Nanobody edits against a RelE/ParE family toxin

The target is the type II toxin-antitoxin system RelE/ParE family toxin from Collinsella tanakaei.

Target sequence: MRAVFSDAAVEDLESIERYILSYRDEPFLERFEEGLAALVRSIAERPWSRPVYQFPPGAEPTMEYRSANTYNYKVFYRVDEPSDTVIVYRILHVRSDFTRVF

Starting nanobody sequence: QVQLQESGGGLVQAGGSLRLSCAVSGITANPYNMYWYRQAPGKQRELVAIIFRFPLEYYADSAKGRFTISRDNTKNTVYLQMDNLKPEDTAVYYCNARRGRDRYWGQGTQVTVSS

A model of the two together, with the target as the first chain:
């Protein structure tokens, strides 16, 4: 499958970059970006191999999301079968409150 | 000295196509994420598409299904194929290379779509 980012995922990535650069850890930023790309490639090759994320009862978004981790970040994605595309929807720190950002 | 040089802009009628090029010199483009932005008169610069240093892409809603970003690392060049052009696509188009704190901008190429 092809893999694309949503608008929100691009904004998430830019925020992560700014955060890491604020304490001058460019080597980690490079490793993070490589890890993210490898993860997204893995997802695009086997889109249904990752679990559906289980939101708390009463906090479920209207759509179903699958998730996978790289470093301290969780990648949320959907599979759009009609377009043969994986859509990376959000990239959030694992300590984020996911119920407030969907 | 790092330079990004856009080319391939011009005047085209609605429904037509253009292929923009961003030739990179002074660095190898391979480790960079490459961006296309556009700016119409009186508007903020907006992101159009990204090609990451891997085969991973982003398209703004206005570009989806009509524009295709690509890169040729052997030519150190990034492309934006623009099909089914609309008057709303009229803007100066800029390429941008990003890696860590590195930010390099081209000078822009004008695209004008007449009705």

All structures and binding outcomes here come from computation, and none has been measured.

1. The starting nanobody is the reference, the design to beat. What happens when it takes proline in place of Phe52, leucine in place of Tyr59, and serine in place of both Gly100 and Arg101? Prediction: This mutant is predicted to bind far more weakly. It has no reliable placement, so only the old contacts offer clues. Phe52 rests against target Phe5 and Leu13, while Arg101 hydrogen-bonds to the backbone of target Leu21 and pairs with target Glu26. Losing these plausibly matters more than changing the peripheral Tyr59 and Gly100, but no edit is isolated.

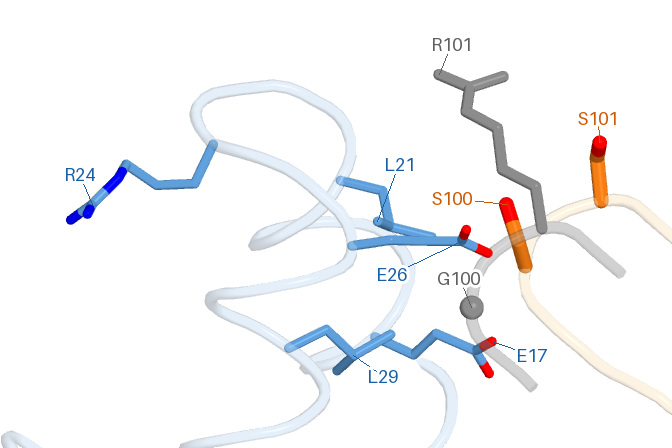
Serine in place of binder Gly100 and Arg101, near target Leu21, Arg24 and Glu26, with old side chains gray, new ones orange and target residues blue. Only one of the repeated predictions is pictured each time, with dashes for its possible hydrogen bonds; the text counts only contacts that most of the models share.

2. What does valine in place of Leu56, in the binder's CDR2 loop, do? Prediction: Predicted binding is much stronger, and this mutant becomes the reference. Leucine contacts target Phe5 and Val40; valine keeps both and adds Ala3 and Val4 on the target's strand. Binder Phe54 also gains target Phe5 and Leu36, although binder Arg53 loses target Glu34 and binder Tyr58 loses target Phe5. The shorter, beta-branched valine favors an extended backbone and may let the loop settle closer to the strand.

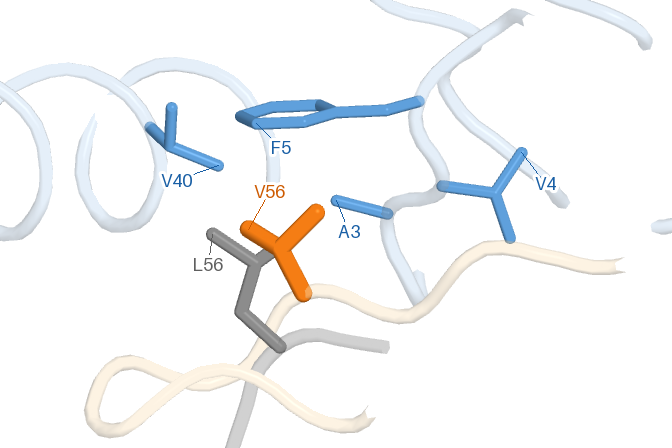
Valine in place of binder Leu56, with target Ala3, Val4, Phe5 and Val40.

3. How does the binder fare with tyrosine in place of Asn33, asparagine in place of both Arg53 and Val56, and arginine in place of Gly100? Prediction: It is a far poorer predicted binder. No dependable complex emerges. In the reference, Val56 occupies a hydrophobic patch and Arg53 forms a salt bridge with target Glu33. Polar asparagine probably suits that patch badly, though the lost charge or the added bulk at binder positions 33 and 100 could also contribute.

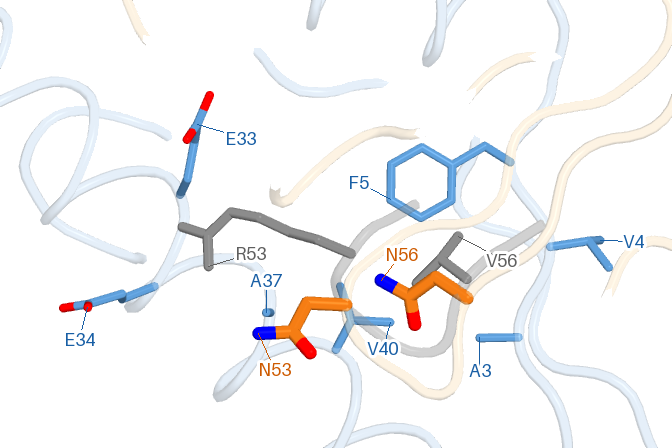
Asparagine in place of binder Val56 and Arg53, near target Phe5, Glu33 and Val40.

4. What follows from threonine in place of Phe54, isoleucine in place of Glu57, histidine in place of Arg99 and phenylalanine in place of Arg101? Prediction: These edits are predicted to impair binding severely. The new contacts are uncertain. The mutant gives up a ring lying against target Phe5, Leu36 and Ala37, along with CDR3 arginines that reach target Glu30 and Leu21. Both hydrophobic packing and charge pairing may suffer.

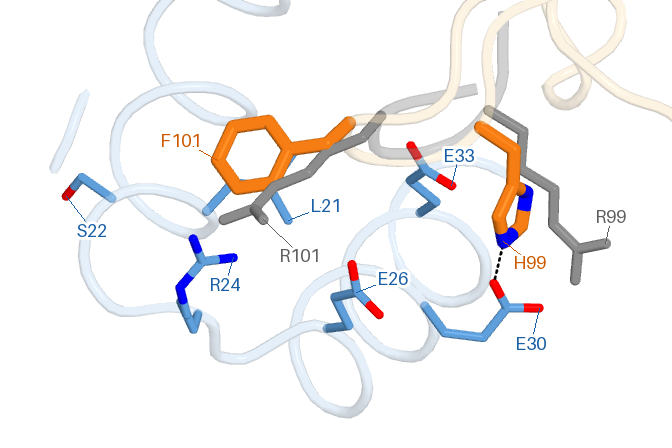
Phenylalanine in place of binder Arg101 and histidine in place of Arg99, near target Leu21, Glu26 and Glu30.

5. What is the effect of leucine in place of Pro55, tryptophan in place of Tyr58, phenylalanine in place of Tyr59 and isoleucine in place of Gly100? Prediction: Predicted binding is about the same, and the edits are not kept. Tryptophan preserves the hydrogen bond to target Asp7 and the contact with target Val10, suggesting that it can stand in for tyrosine. Binder Ile100 gains target Glu26 and Leu29, while binder Arg53 loses its hydrogen bond to the backbone of target Glu30. Binder positions 55 and 59 remain marginal.

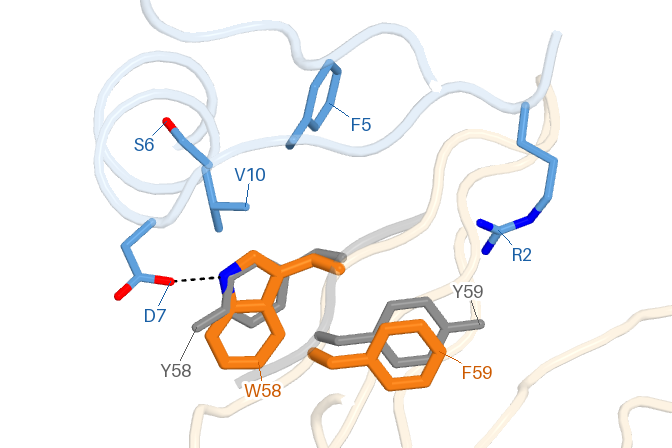
Tryptophan in place of binder Tyr58 and phenylalanine in place of Tyr59, near target Arg2, Asp7 and Val10.

6. What if tryptophan in place of Tyr58 comes with phenylalanine in place of Asn33, methionine in place of Phe52 and valine in place of Arg101? Prediction: The modelled interface deteriorates. Binder Phe33 gains target Leu13, Glu17 and Glu33, but the methionine trades target Leu13 for Leu36 and Ala37. The valine only grazes target Leu21, and binder Arg53 loses its links to target Glu30 and Glu33. The new packing apparently fails to repay these losses, though no single edit can be blamed.

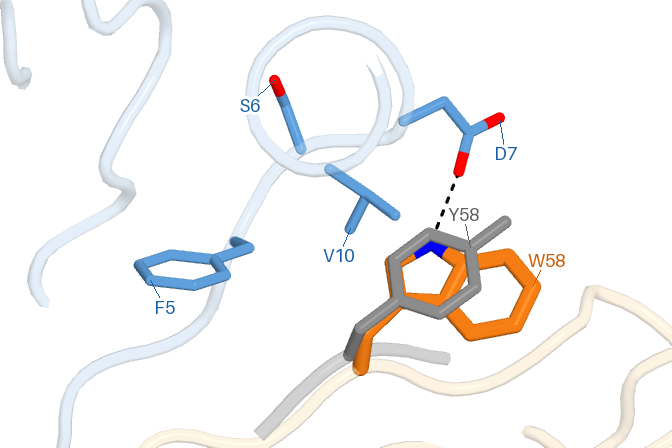
Tryptophan in place of binder Tyr58, with target Phe5, Ser6, Asp7 and Val10.

7. How does threonine in place of Glu57 compare with the reference? Prediction: Predicted binding is essentially unchanged, so the reference stays. The salt bridge to target Arg2 disappears, but the backbone hydrogen bonds to target Ala3 and Phe5 persist. This position seems to work through its main chain, pairing with the edge of the target's strand.

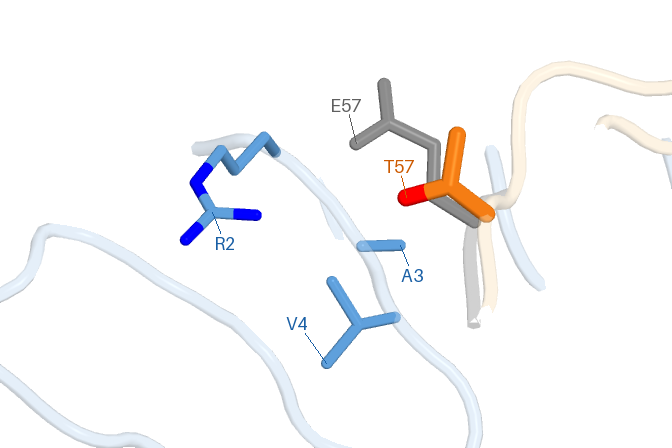
Threonine in place of binder Glu57, with target Arg2, Ala3 and Val4.

8. What comes of lysine in place of Arg53? Prediction: The mutant is predicted to bind about as tightly as the reference and is not retained. Lysine keeps the salt bridge to target Glu33, lies against that residue, and exchanges the hydrogen bond to the backbone of target Glu30 for a salt bridge. Either positive side chain appears to suit this acidic stretch of helix.

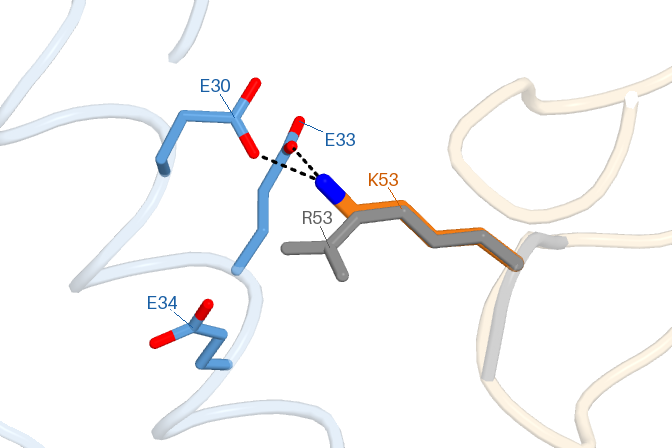
Lysine in place of binder Arg53, with target Glu30, Glu33 and Glu34.

9. What does serine in place of Glu57 do? Prediction: Modelled binding holds level, and the reference stands. Like threonine, serine gives up target Arg2 while maintaining the main-chain pairing with target Ala3 and Phe5. This supports the inference that the salt bridge adds little, as is common for charge pairs exposed to water.

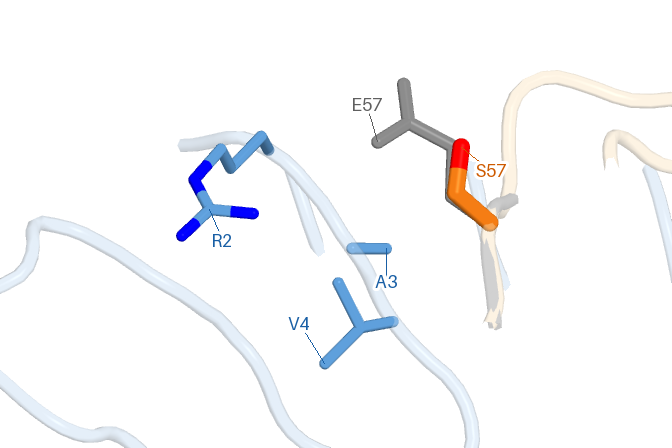
Serine in place of binder Glu57, with target Arg2, Ala3 and Val4.

10. How does the binder respond to asparagine in place of Tyr59? Prediction: It is predicted to bind more weakly. Tyrosine only brushes target Arg2 and Asp7, and asparagine makes no lasting contact. Binder Arg101 gains packing with target Glu26, while binder Arg53 loses its hydrogen bond to target Glu30, a loss that mutant 5 tolerates. The contacts do not explain the result well; perhaps the ring supports the nanobody's own structure.

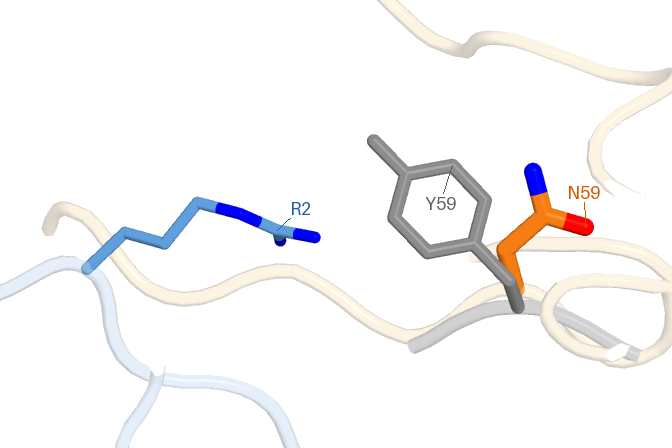
Asparagine in place of binder Tyr59, with target Arg2.

11. What happens with leucine in place of Tyr58? Prediction: The edit is predicted to impair binding. Tyrosine lies over target Ser6, Asp7 and Val10 and hydrogen-bonds to Asp7, whereas leucine meets only target Phe5. The nanobody shifts, and despite some new contacts, its Ile50 loses target Val10 and its Phe52 loses target Phe5 and Leu13. A ring bearing a hydrogen-bond donor may hold the neighboring side chains in register.

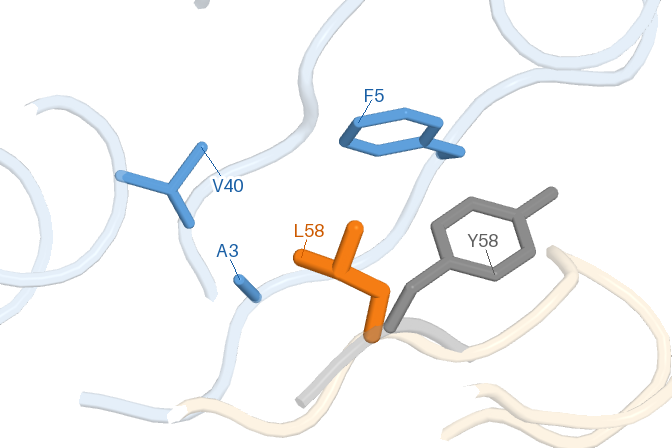
Leucine in place of binder Tyr58, with the old binder overlaid on the new pose, near target Ala3, Phe5 and Val40.

12. What results from valine in place of both Phe52 and Gly100, isoleucine in place of Tyr58 and phenylalanine in place of Arg101? Prediction: Predicted binding is far weaker. The mutant cannot be positioned with confidence. It lacks the rings that cover target Phe5, Val10 and Leu13, and the side chains that hydrogen-bond to target Asp7 and Leu21. Mutant 11 makes the loss of Tyr58 a likely contributor.

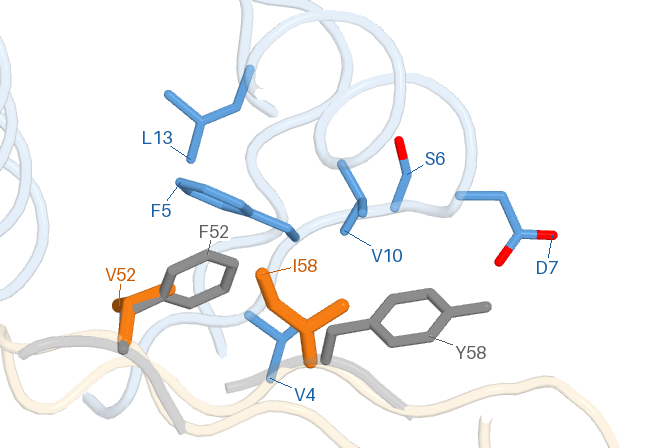
Isoleucine in place of binder Tyr58 and valine in place of Phe52, overlaid on the reference pose, near target Phe5, Asp7, Val10 and Leu13.

13. What about glutamine in place of Phe52, methionine in place of Glu57, alanine in place of Tyr58 and serine in place of Arg99? Prediction: This is a much poorer predicted binder. No trustworthy binding geometry is found. Glutamine is polar and alanine is small, so neither is likely to replace a ring on the target's hydrophobic surface. Serine also cannot reproduce the salt bridge to target Glu30. Each edit's share remains unknown.

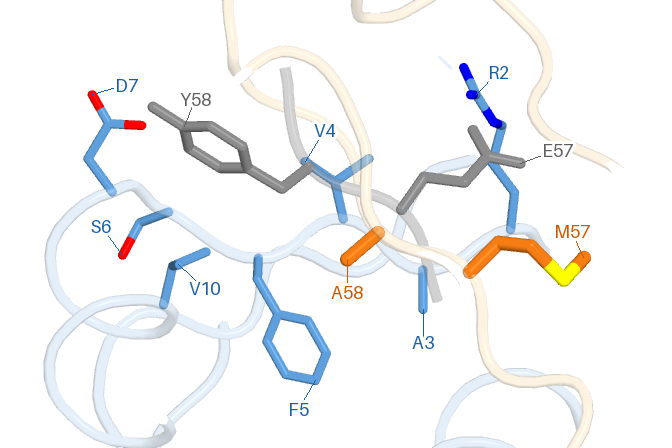
Alanine in place of binder Tyr58 and methionine in place of Glu57, near target Arg2, Phe5, Asp7 and Val10.

14. How does a mutant fare with valine in place of both Phe52 and Tyr58, isoleucine in place of Phe54 and lysine in place of Arg101? Prediction: It is predicted to bind much more weakly. Its position on the target is unresolved. The old CDR2 rings span target Phe5, Val10, Leu13, Leu36 and Ala37, and their replacements are hydrophobic but smaller. Size and shape therefore seem to matter, although the lysine may also disturb the contact with target Leu21.

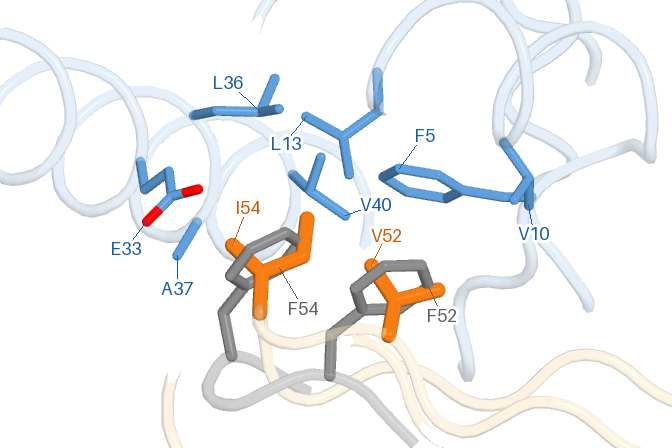
Isoleucine in place of binder Phe54 and valine in place of Phe52, near target Phe5, Leu13, Leu36 and Ala37.

15. What is the effect of tyrosine in place of Phe52? Prediction: The edit is predicted to improve binding, and it joins Val56 in the new reference. Both rings sit against target Phe5 and Leu13, so the contacts do not account for the gain. Tyrosine preserves the aromatic shape, and its hydroxyl might suit the polar rim of the patch, but no new hydrogen bond appears.

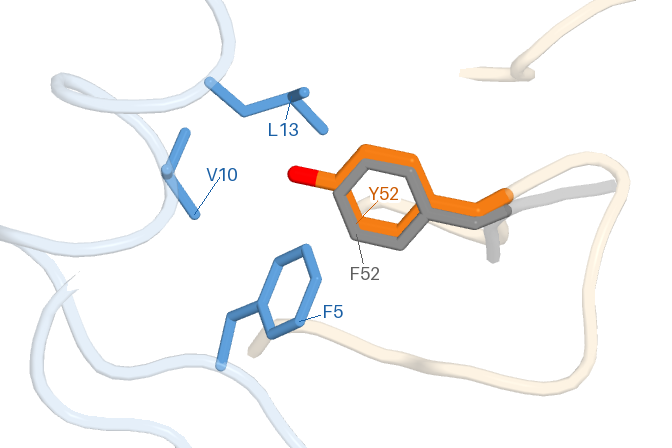
Tyrosine in place of binder Phe52, with target Phe5, Val10 and Leu13.

16. What follows from valine in place of Tyr52, phenylalanine in place of Val56, tyrosine in place of Glu57 and serine in place of Tyr58? Prediction: The modelled interface deteriorates sharply. With no credible complex to inspect, the explanation is tentative. Rings vanish from the positions facing target Val10 and Leu13, while new ones appear where the binder runs close to target Ala3 through Phe5. That could leave gaps in one place and crowd another.

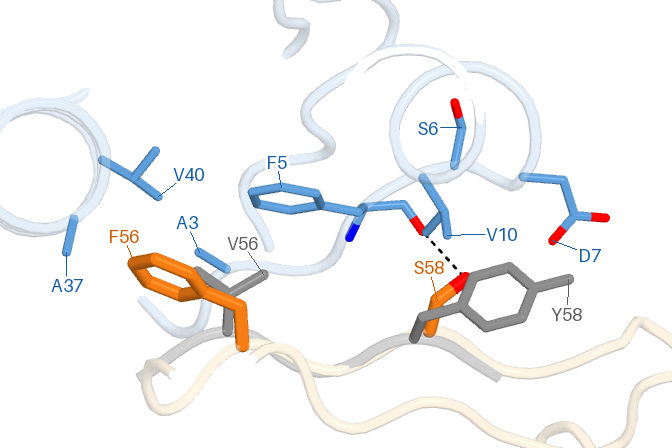
Phenylalanine in place of binder Val56 and serine in place of Tyr58, near target Phe5, Asp7, Val10 and Val40.

17. What happens with serine in place of both Thr28 and Asn30, phenylalanine in place of Arg53 and threonine in place of Glu57? Prediction: The mutant is predicted to bind more tightly, and all four edits pass into the reference. Phenylalanine gives up the salt bridges to target Glu30 and Glu33 and instead lies against target Glu33 and Ala37. Threonine keeps the strand pairing, and neither CDR1 position makes steady contact before or after. Since the threonine is neutral in mutant 7, the ring is a plausible source of the gain, but it is not tested alone.

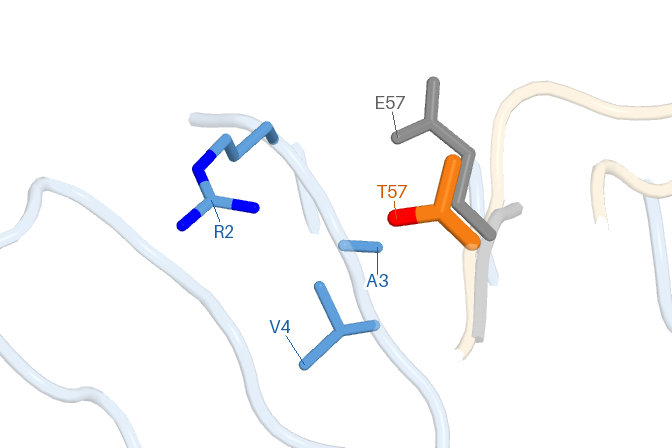
Threonine in place of binder Glu57, beside target Arg2, Ala3 and Val4.

18. What does valine in place of Phe54 do? Prediction: Predicted binding is weaker. Phenylalanine bridges Phe5 on the target's strand and Ala37 on its helix, whereas valine reaches only the helix, at target Leu36, Ala37 and Val40. Binder Pro55 gains target Ala37, but binder Ile50, Phe53 and Tyr58 lose target Val10, Ala37 and Ser6, respectively. The ring's longer reach may help seat the whole loop.

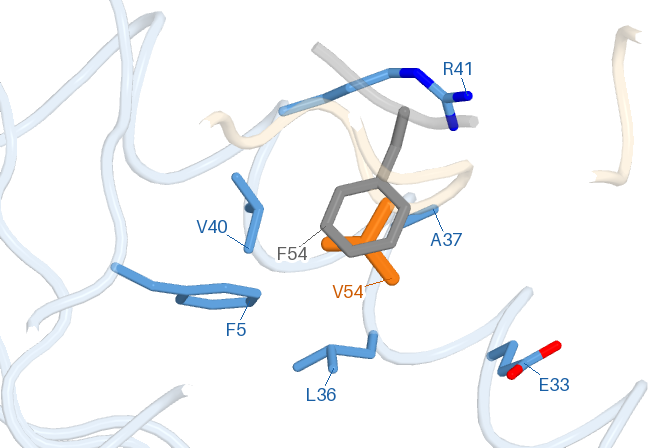
Valine in place of binder Phe54, near target Phe5, Leu36, Ala37 and Val40.

19. How does tyrosine in place of Phe54 compare? Prediction: It gives a comparable predicted binder, and the reference keeps phenylalanine. Tyrosine retains target Phe5 and Ala37, consistent with the ring being the useful feature. Binder Arg101 gains a backbone hydrogen bond with target Glu26, and binder Arg103 a salt bridge with target Glu17, without evident benefit.

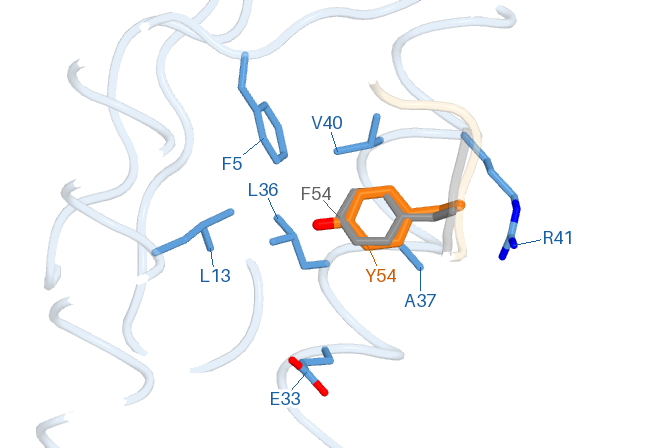
Tyrosine in place of binder Phe54, near target Phe5, Leu36 and Ala37.

The best design overall is mutant 17, which has a confidently modelled interface and is predicted to bind far more tightly than the start. It carries serine in place of Thr28 and Asn30, tyrosine in place of Phe52, phenylalanine in place of Arg53, valine in place of Leu56 and threonine in place of Glu57.

Final nanobody sequence: QVQLQESGGGLVQAGGSLRLSCAVSGISASPYNMYWYRQAPGKQRELVAIIYFFPVTYYADSAKGRFTISRDNTKNTVYLQMDNLKPEDTAVYYCNARRGRDRYWGQGTQVTVSS

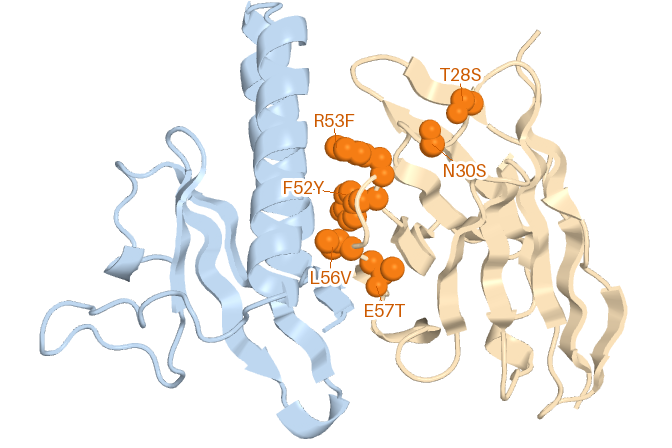
The whole final complex, with the target pale blue, the binder pale orange and side chains that differ from the start as orange spheres.

The predictions favor a binder whose CDR2 pairs with the target's strand and covers the hydrophobic surface around target Phe5. Compact valine is preferred at binder position 56. Position 57 contributes mainly its backbone and accepts glutamate, threonine or serine. Around them, the favored side chains are aromatic: tyrosine at 52, phenylalanine or tyrosine at 54, and at 58 a ring that can hydrogen-bond to target Asp7 and join binder Ile50 against target Val10. Binder position 53 accepts arginine or lysine, and phenylalanine may be better.

In CDR3, binder Arg99 and Arg101 complement target Glu30 and Glu26 and seem worth keeping, although they are only changed alongside other residues. The predictions argue against smaller aliphatic side chains at binder positions 54 and 58 and against asparagine at 59. On the weaker evidence of combined edits, they also disfavor removing the aromatic ring at 52 or placing a polar or bulky residue at 56.